Mutating a nanobody against a GIY-YIG domain-containing protein

The target was a GIY-YIG domain-containing protein from candidate division TM6 bacterium GW2011_GWE2_41_16.

Target sequence: MFYVYVLKSLSFPDQIYVGFTNDVEQRFAAHNAGNSPHTKKYRPWTLEFYACFRNEKSAFEFEKYLKSCSGRAFMIKRLL

Starting nanobody, numbered sequentially rather than by an antibody scheme: QVQLVESGGGLVQPGGRLRLSCAASGFTFSDSIMQWYRQSPGTERELVAAIKVETGKADYGDSVKGRFTISRDNAKTTVYLEMNSLKPEDTATYYCSAIAKLRIYWGRGTQVTVSS

Predicted starting complex, target first:
């Protein structure tokens, strides 16, 4: 199974992170443990949304979409 | 039900030391990330230290490296923060936090005051 997830910083509410993984529990824990330099300084992170896909390509395309301008607008308006 | 109970806070002079404890229950301790955060009035919560309970691997905020040590006791399901060489800027409410499964849990906090 493949996951696309959205994190929001508790301390910096404007900071949103979109990621892709095959293990959302491990990845969420890793971000909050400081194992990712991109997200380390905005800890702690809350998990706002995740979606599970059988198809890896579908998950990858959804991540790309959420990172686009239109996807970001959708995410802010509908997911967050 | 998850519970995180901090203790060991208090008033201490600059250069002093304290040891904070966080007793944890209601989740699988060995699978968790345990953390200490702190917050002063008018500021955002700041990471102080984190430990992956399974491995004992620790990480520290830049402002406390070399002065603070996080550790755990698996038998007591307890996390500690040894604070040495305390400075007035370390004054804050210190919060224990646990990451288990897809959730982050918070304790009620313990006050640490460093002042002459």
């Amino acid at each position: 199974m493949f996951y696309v997830y959205v994190l929001k910083s508790l301390s910096f509410p404007d900071q949103i992170y979109v990621g892709f993984t095959n293990d959302v529990e491990q990845r969420f824990a890793a971000h909050n443990a400081g194992n990712s330099p991109h997200t380390k300084k905005y800890r702690p992170w809350t998990l706002e949304f995740y979606a599970c896909f059988r198809n890896e390509k579908s998950a990858f395309e959804f991540e790309k979409y959420l990172k686009s301008c239109s996807g970001r607008a959708f995410m802010i308006k509908r997911l967050l | 039900q998850v519970q995180l109970v901090e203790s060991g806070g208090g008033l201490v002079q600059p250069g002093g030391r304290l040891r904070l404890s966080c007793a944890a229950s209601g989740f699988t301790f060995s699978d968790s990330i345990m953390q200490w955060y702190r917050q002063s009035p008018g500021t955002e919560r700041e990471l102080v230290a984190a430990i992956k309970v399974e491995t004992g691997k620790a990480d520290y905020g830049d402002s406390v490296k070399g002065r603070f040590t996080i550790s755990r006791d698996n038998a007591k399901t307890t996390v500690y923060l040894e604070m040495n060489s305390l400075k007035p800027e370390d004054t804050a409410t210190y919060y224990c936090s646990a990451i288990a499964k897809l959730r982050i849990y918070w304790g009620r906090g313990t006050q640490v005051t460093v002042s002459s």

All structures and outcomes described here were computed, and none was measured.

Lys52→Asp, in the binder's CDR2, left predicted affinity about the same. Neither the long, positive lysine nor the short, negative aspartate held a steady contact with the target, which may be why reversing the charge mattered so little. The starting design remained the running best.

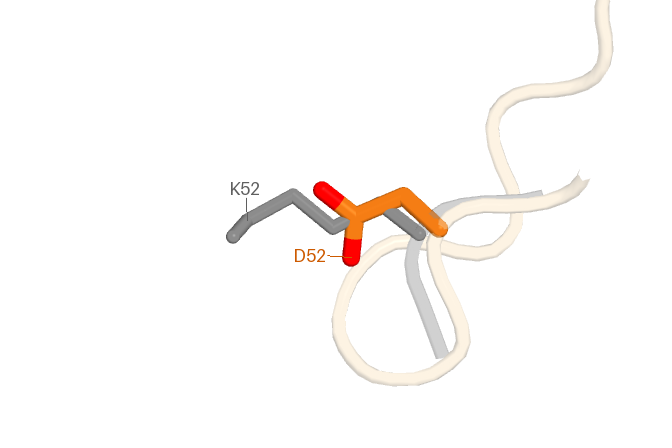
Lys52→Asp is shown with the old side chain gray and the new one orange; target residues, blue in close-ups, are too distant to be drawn here. The close-ups each come from a single predicted structure, whose polar contacts are dashed; the description keeps to bonds found in a majority of the models.

With Ala50→Thr/Ile99→Thr applied, binding was expected to persist essentially unchanged. In CDR2, Thr50 rested against target Ala33, which alanine had only grazed. In CDR3, Thr99 kept isoleucine's contacts with the target's helical residues Phe28, Ala29 and Asn32, and added a hydrogen bond to Asn32. These extra contacts brought no net gain, and the pair was not kept.

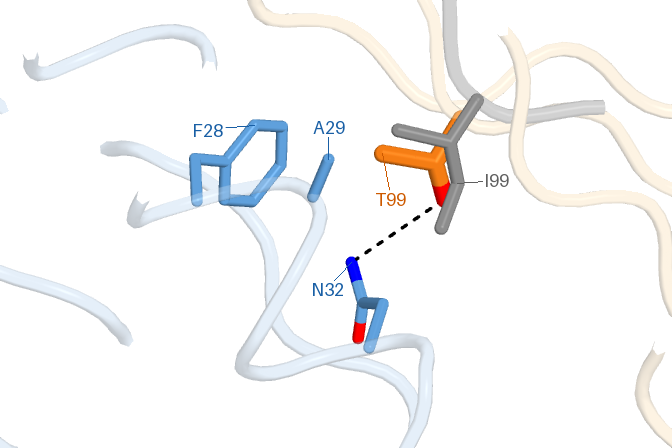
Ile99→Thr is shown beside target Phe28, Ala29 and Asn32.

The CDR2 mutation Asp59→Asn was classed as neutral for predicted affinity. Aspartate had formed salt bridges with target loop residues Lys40 and Arg43. Asparagine, similar in size but uncharged, instead made hydrogen bonds to target Arg43 and the backbone of target Ala33. These plausibly compensated for the lost charge pairing. The running best retained Asp59.

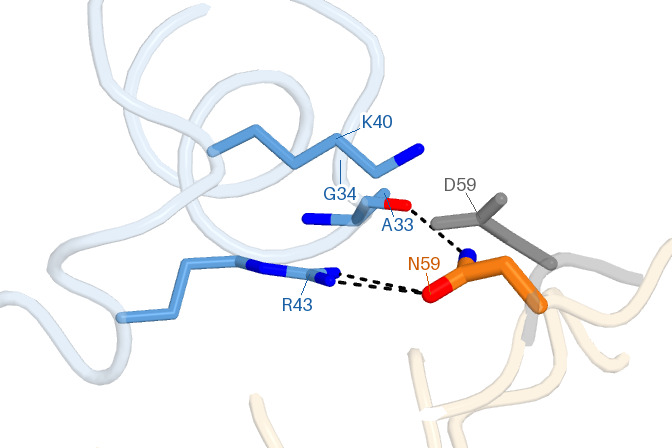
Asp59→Asn is shown with target Ala33, Gly34, Lys40 and Arg43.

Ile99→Thr/Lys101→Gly, both in CDR3, strengthened predicted binding. Thr99 again lay against target Phe28, Ala29 and Asn32 and hydrogen-bonded to Asn32, as suits a branched side chain bearing a hydroxyl. Position 101 only skimmed target Glu25 and Phe28 before and after, while binder Gln35 lost its hydrogen bond to the backbone of target Asn32. Glycine may have let the loop settle differently, but neither mutation was tested alone. Both were carried forward in the new running best.

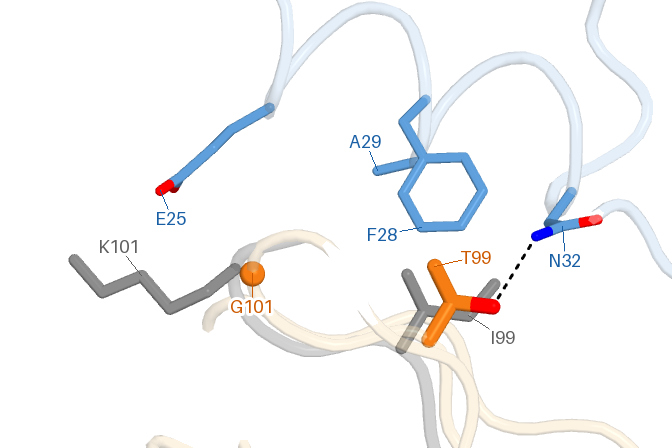
Ile99→Thr/Lys101→Gly is shown with target Glu25, Phe28, Ala29 and Asn32.

With Ile33→Thr in CDR1, the binder was predicted to hold the target less tightly. Isoleucine had covered both Ala29 and Ala33 on the target helix, whereas the smaller, more polar threonine kept only Ala33. Losing that nonpolar contact with nothing to replace it was a likely cost in this setting. The variant was set aside.

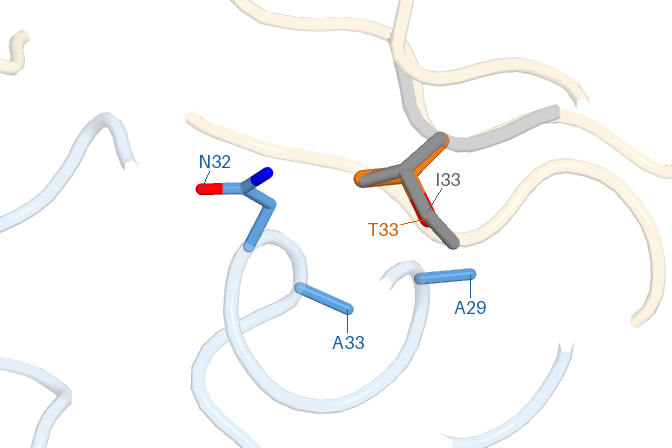
Ile33→Thr is shown beside target Ala29, Asn32 and Ala33.

Variant Asp59→Val behaved in the predictions as a severely compromised binder. Aspartate had paired with target Lys40 and Arg43, but with valine the nanobody could not be placed reliably on the target. Since asparagine had been tolerated in the starting design, lost charge alone seemed an incomplete explanation. Valine's side chain also cannot form hydrogen bonds, which this polar patch probably needed. Asp59 stayed.

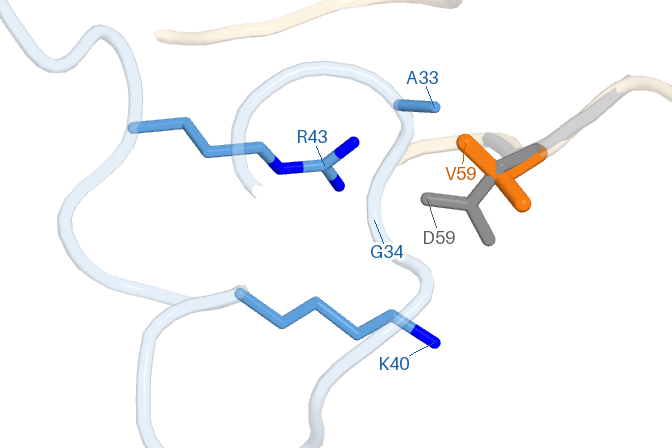
Asp59→Val, laid onto the earlier design's pose, is shown with target Ala33, Gly34, Lys40 and Arg43.

Asp59→Tyr/Leu102→Met lowered predicted affinity sharply. A bulky ring replaced the aspartate that bridged to target Lys40 and Arg43, and flexible methionine replaced the CDR3 leucine nestled among target Val24, Glu25, Leu47 and Tyr50. No dependable complex emerged, so the new contacts were unknown. The valine result cast suspicion on position 59 without clearing methionine, and both mutations were dropped.

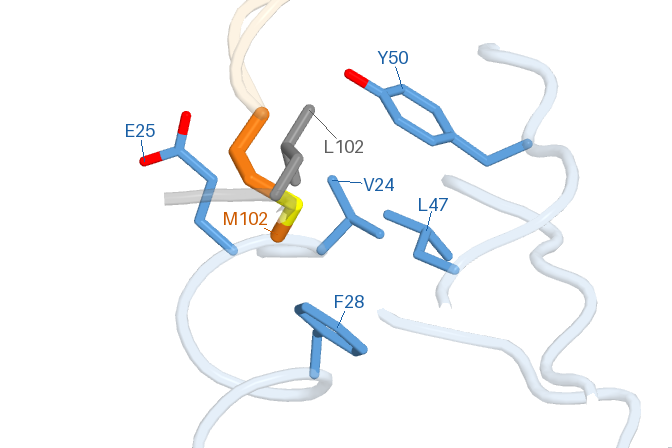
Leu102→Met is shown among target Val24, Glu25, Phe28, Leu47 and Tyr50.

When Ile33→Thr/Asp59→Trp/Leu102→Met was applied, binding was expected to weaken greatly. The mutations altered the residues facing the target's helical alanines, its Lys40 and Arg43, and its patch around Leu47 and Tyr50. The modelled arrangement was too uncertain to interpret. Tryptophan was plausibly a poor substitute for a small acidic residue, but the loss could not be assigned to one mutation. The running best stood.

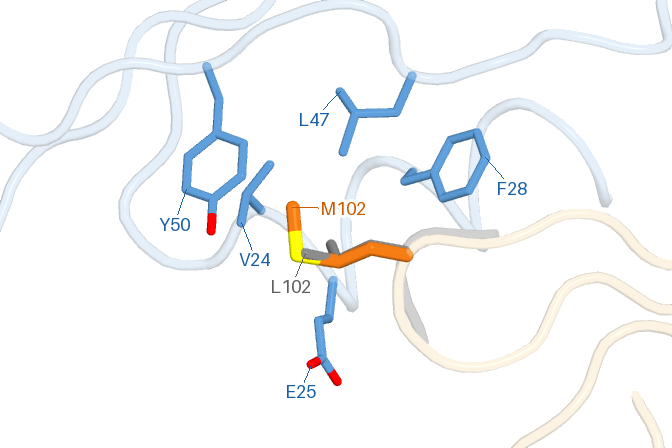
Leu102→Met, laid onto the earlier design's pose, is shown with target Val24, Glu25, Phe28, Leu47 and Tyr50.

The CDR1 mutation Asp31→Ser was classed as affinity-enhancing in the predictions. It exchanged a negative charge for a small, neutral hydroxyl side chain. Neither residue touched the target consistently, so the contacts did not explain the gain, although an indirect effect on loop shape or overall charge was possible. Ser31 joined Thr99 and Gly101 in the running best.

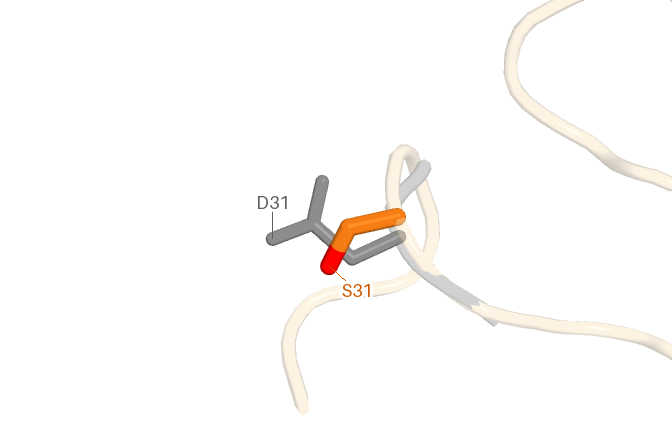
Asp31→Ser is shown with no target residue near enough to be drawn.

Ala50→Glu/Arg103→Met greatly weakened predicted binding. Binder Ala50 had sat just within reach of target Asn32, Ala33 and Arg43, and Arg103 in CDR3 had brushed target Phe28. The variant gave no trustworthy binding geometry. A long, charged glutamate may have fitted badly in the space alanine occupied, despite the nearby target arginine, but removing the charge at 103 could also have mattered. Neither mutation was kept.

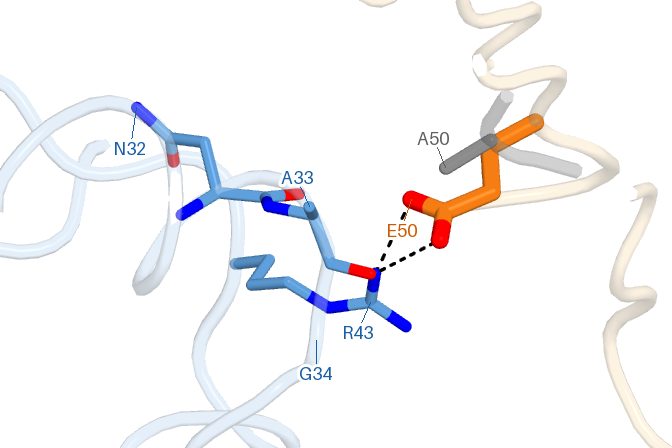
Ala50→Glu is shown with target Asn32, Ala33, Gly34 and Arg43.

With Gly101→Tyr/Leu102→Val/Arg103→Lys, the binder was predicted to grip the target far less tightly. Leu102 had reached target Val24, Glu25, Leu47 and Tyr50, while the shorter valine reached only Glu25 and Leu47. Tyr101 and Lys103 stayed as marginal as their predecessors, and binder Ile104 gained contact with target Pro44. Poorer filling of the largely nonpolar patch at 102 was a plausible cause, though not an isolated one. The running best was unchanged.

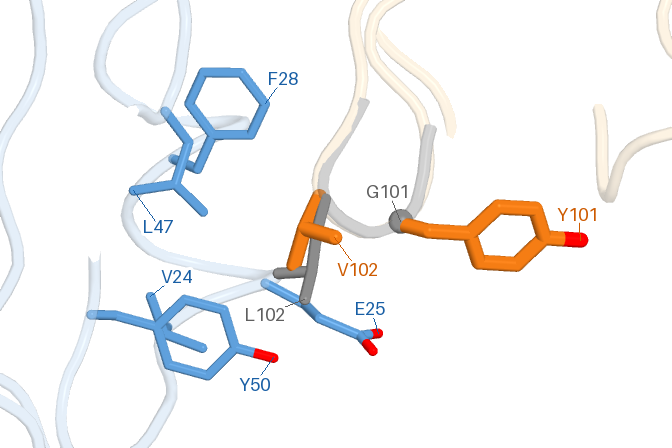
Gly101→Tyr/Leu102→Val is shown with target Val24, Glu25, Phe28, Leu47 and Tyr50.

Variant Ala50→Thr/Gly101→Tyr/Arg103→Trp was modelled as a much poorer binder. Thr50 made fuller contact with target Ala33, the backbone of Tyr101 hydrogen-bonded to target Glu25, and Trp103, like arginine, hardly met target Phe28. Binder Gln35 regained its bond to the backbone of target Asn32, but Thr99 lost its own bond to that residue. Binder Ile33 also parted from target Ala29, and binder Tyr37 from target Arg43. The added bulk may have shifted the interface unfavorably, and the variant was discarded.

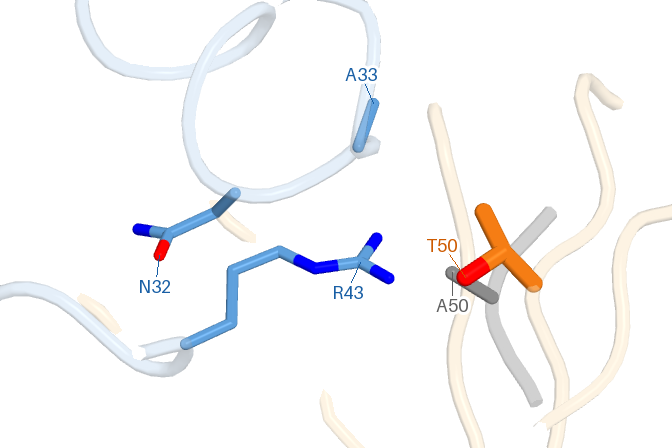
Ala50→Thr is shown beside target Asn32, Ala33 and Arg43.

Asp59→Ser/Thr99→Val/Leu102→Asn lowered predicted affinity by a wide margin. The complex was too uncertain to reveal new contacts, but the old ones suggested reasons. Short, neutral serine could not reproduce the salt bridge to target Arg43, valine lacked a hydroxyl to offer target Asn32, and asparagine brought a polar amide to the position facing target Val24, Leu47 and Tyr50. Any of these might have contributed, and none was carried forward.

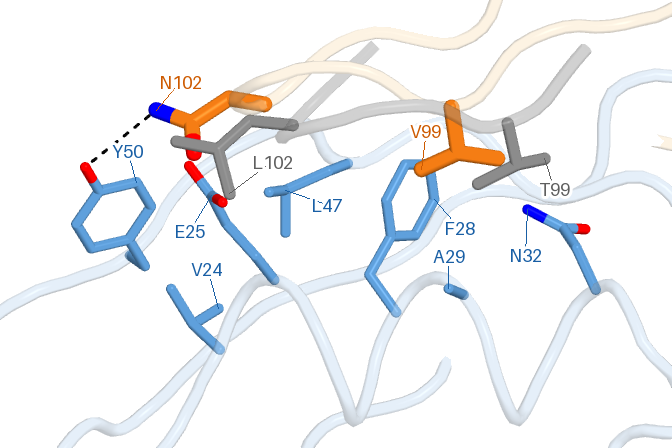
Thr99→Val/Leu102→Asn is shown with target Val24, Glu25, Phe28, Ala29, Asn32, Leu47 and Tyr50.

When Ile33→Thr/Lys52→Asp/Ile104→Leu was applied, binding was expected to strengthen greatly, and the variant became the running best. Thr33 kept isoleucine's contacts with target Ala29 and Ala33, added Asn32, and hydrogen-bonded to the Ala29 backbone. Asp52 hydrogen-bonded to target Asn35, where lysine had found no steady partner. In CDR3, Leu104 settled against target Pro44 and Thr46, replacing isoleucine's scattered, glancing contacts. Binder Ala50 also closed onto target Ala33, while framework residues Glu44 and Arg45 let go of target Ser11, and binder Leu47 of target Arg43.

On earlier backgrounds, Ile33→Thr alone had been harmful and Lys52→Asp alone neutral. The combination, now alongside Ser31, may have seated the nanobody differently and brought both polar groups within bonding range. Ile104→Leu was never tried alone, so it could not take sole credit.

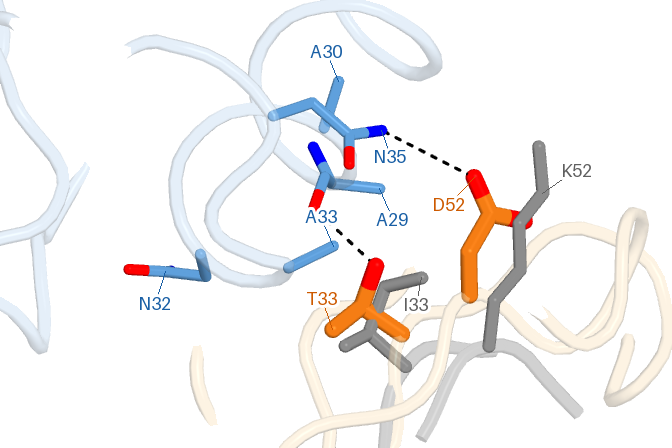
Ile33→Thr/Lys52→Asp is shown with target Ala29, Ala30, Asn32, Ala33 and Asn35.

Asp59→Trp/Arg103→His/Leu104→Glu was classed as strongly affinity-reducing in the predictions. It removed the salt bridges to target Lys40 and Arg43, changed a residue at the fringe of target Phe28, and put a charge where leucine had lain against target Pro44 and Thr46. No reliable placement was found. The changes at 59 and 104 seemed the likeliest causes on chemical grounds, and the running best was retained.

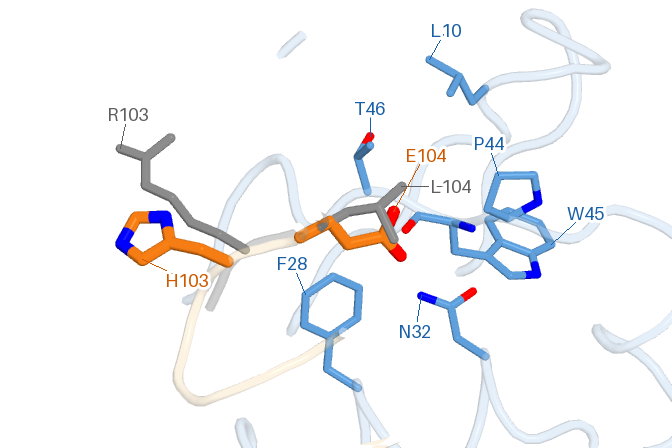
Arg103→His/Leu104→Glu, laid onto the earlier design's pose, is shown with target Leu10, Phe28, Asn32, Pro44, Trp45 and Thr46.

Thr33→Phe/Gly101→Phe/Arg103→Gln weakened predicted binding severely. Phe33 lay across target Ala29, Ala30 and Ala33 but gave up threonine's hydrogen bond and its contact with target Asn32. Binder Thr99 also lost its packing against Asn32. The backbone of Phe101 gained a hydrogen bond to target Glu25, binder Leu102 picked up target Val24, and Gln103 remained peripheral to target Phe28. The rings may have disrupted the close fit around Asn32, though their effects were not separated. The variant was not kept.

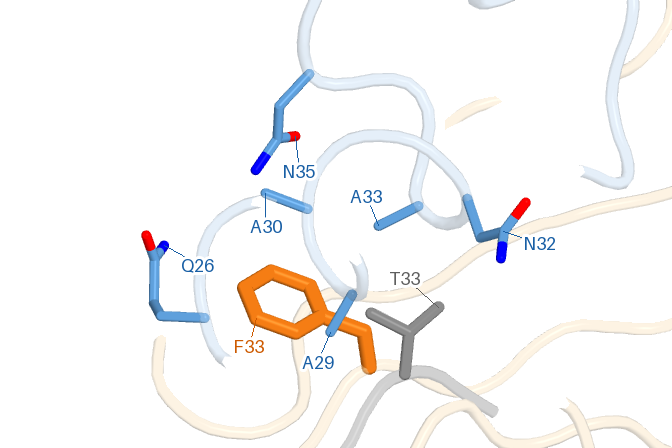
Thr33→Phe is shown with target Gln26, Ala29, Ala30, Asn32, Ala33 and Asn35.

The best design overall carried Asp31→Ser/Ile33→Thr/Lys52→Asp/Ile99→Thr/Lys101→Gly/Ile104→Leu. It was predicted to bind far better than the starting nanobody, and its interface was modelled with confidence.

Final sequence: QVQLVESGGGLVQPGGRLRLSCAASGFTFSSSTMQWYRQSPGTERELVAAIDVETGKADYGDSVKGRFTISRDNAKTTVYLEMNSLKPEDTATYYCSATAGLRLYWGRGTQVTVSS

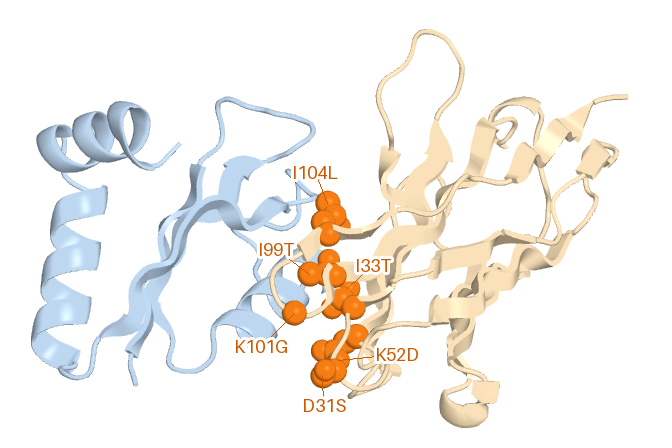
The whole final complex is shown with the target pale blue, the binder pale orange and the side chains that differ from the start as orange spheres.

Around the target helix, the predictions favored compact polar binder residues: Thr33 bonding to the backbone of target Ala29, Thr99 to target Asn32, and Asp52 to target Asn35 in the adjoining loop, with small Ala50 against target Ala33. These three polar residues appeared in improved designs only in combination with other mutations. Binder position 59 favored aspartate facing target Lys40 and Arg43, though asparagine was tolerated in the starting design.

For nonpolar contact, the predictions favored binder Leu102 against target Glu25, Leu47 and Tyr50, and Leu104 against target Pro44 and Thr46. The unmutated framework aromatics Tyr37 and Trp106 both met target Pro44, and reached target Arg43 and Leu10 respectively. Ser31 and Gly101 belonged to the favored design despite little or no direct contact.

The clearest thing to avoid was valine at binder position 59. The predictions also disfavored variants with aromatic residues at 33, 59 or 101, glutamate at 50 or 104, or replacements for Leu102 or Arg103, although each of those changes was tested only alongside others.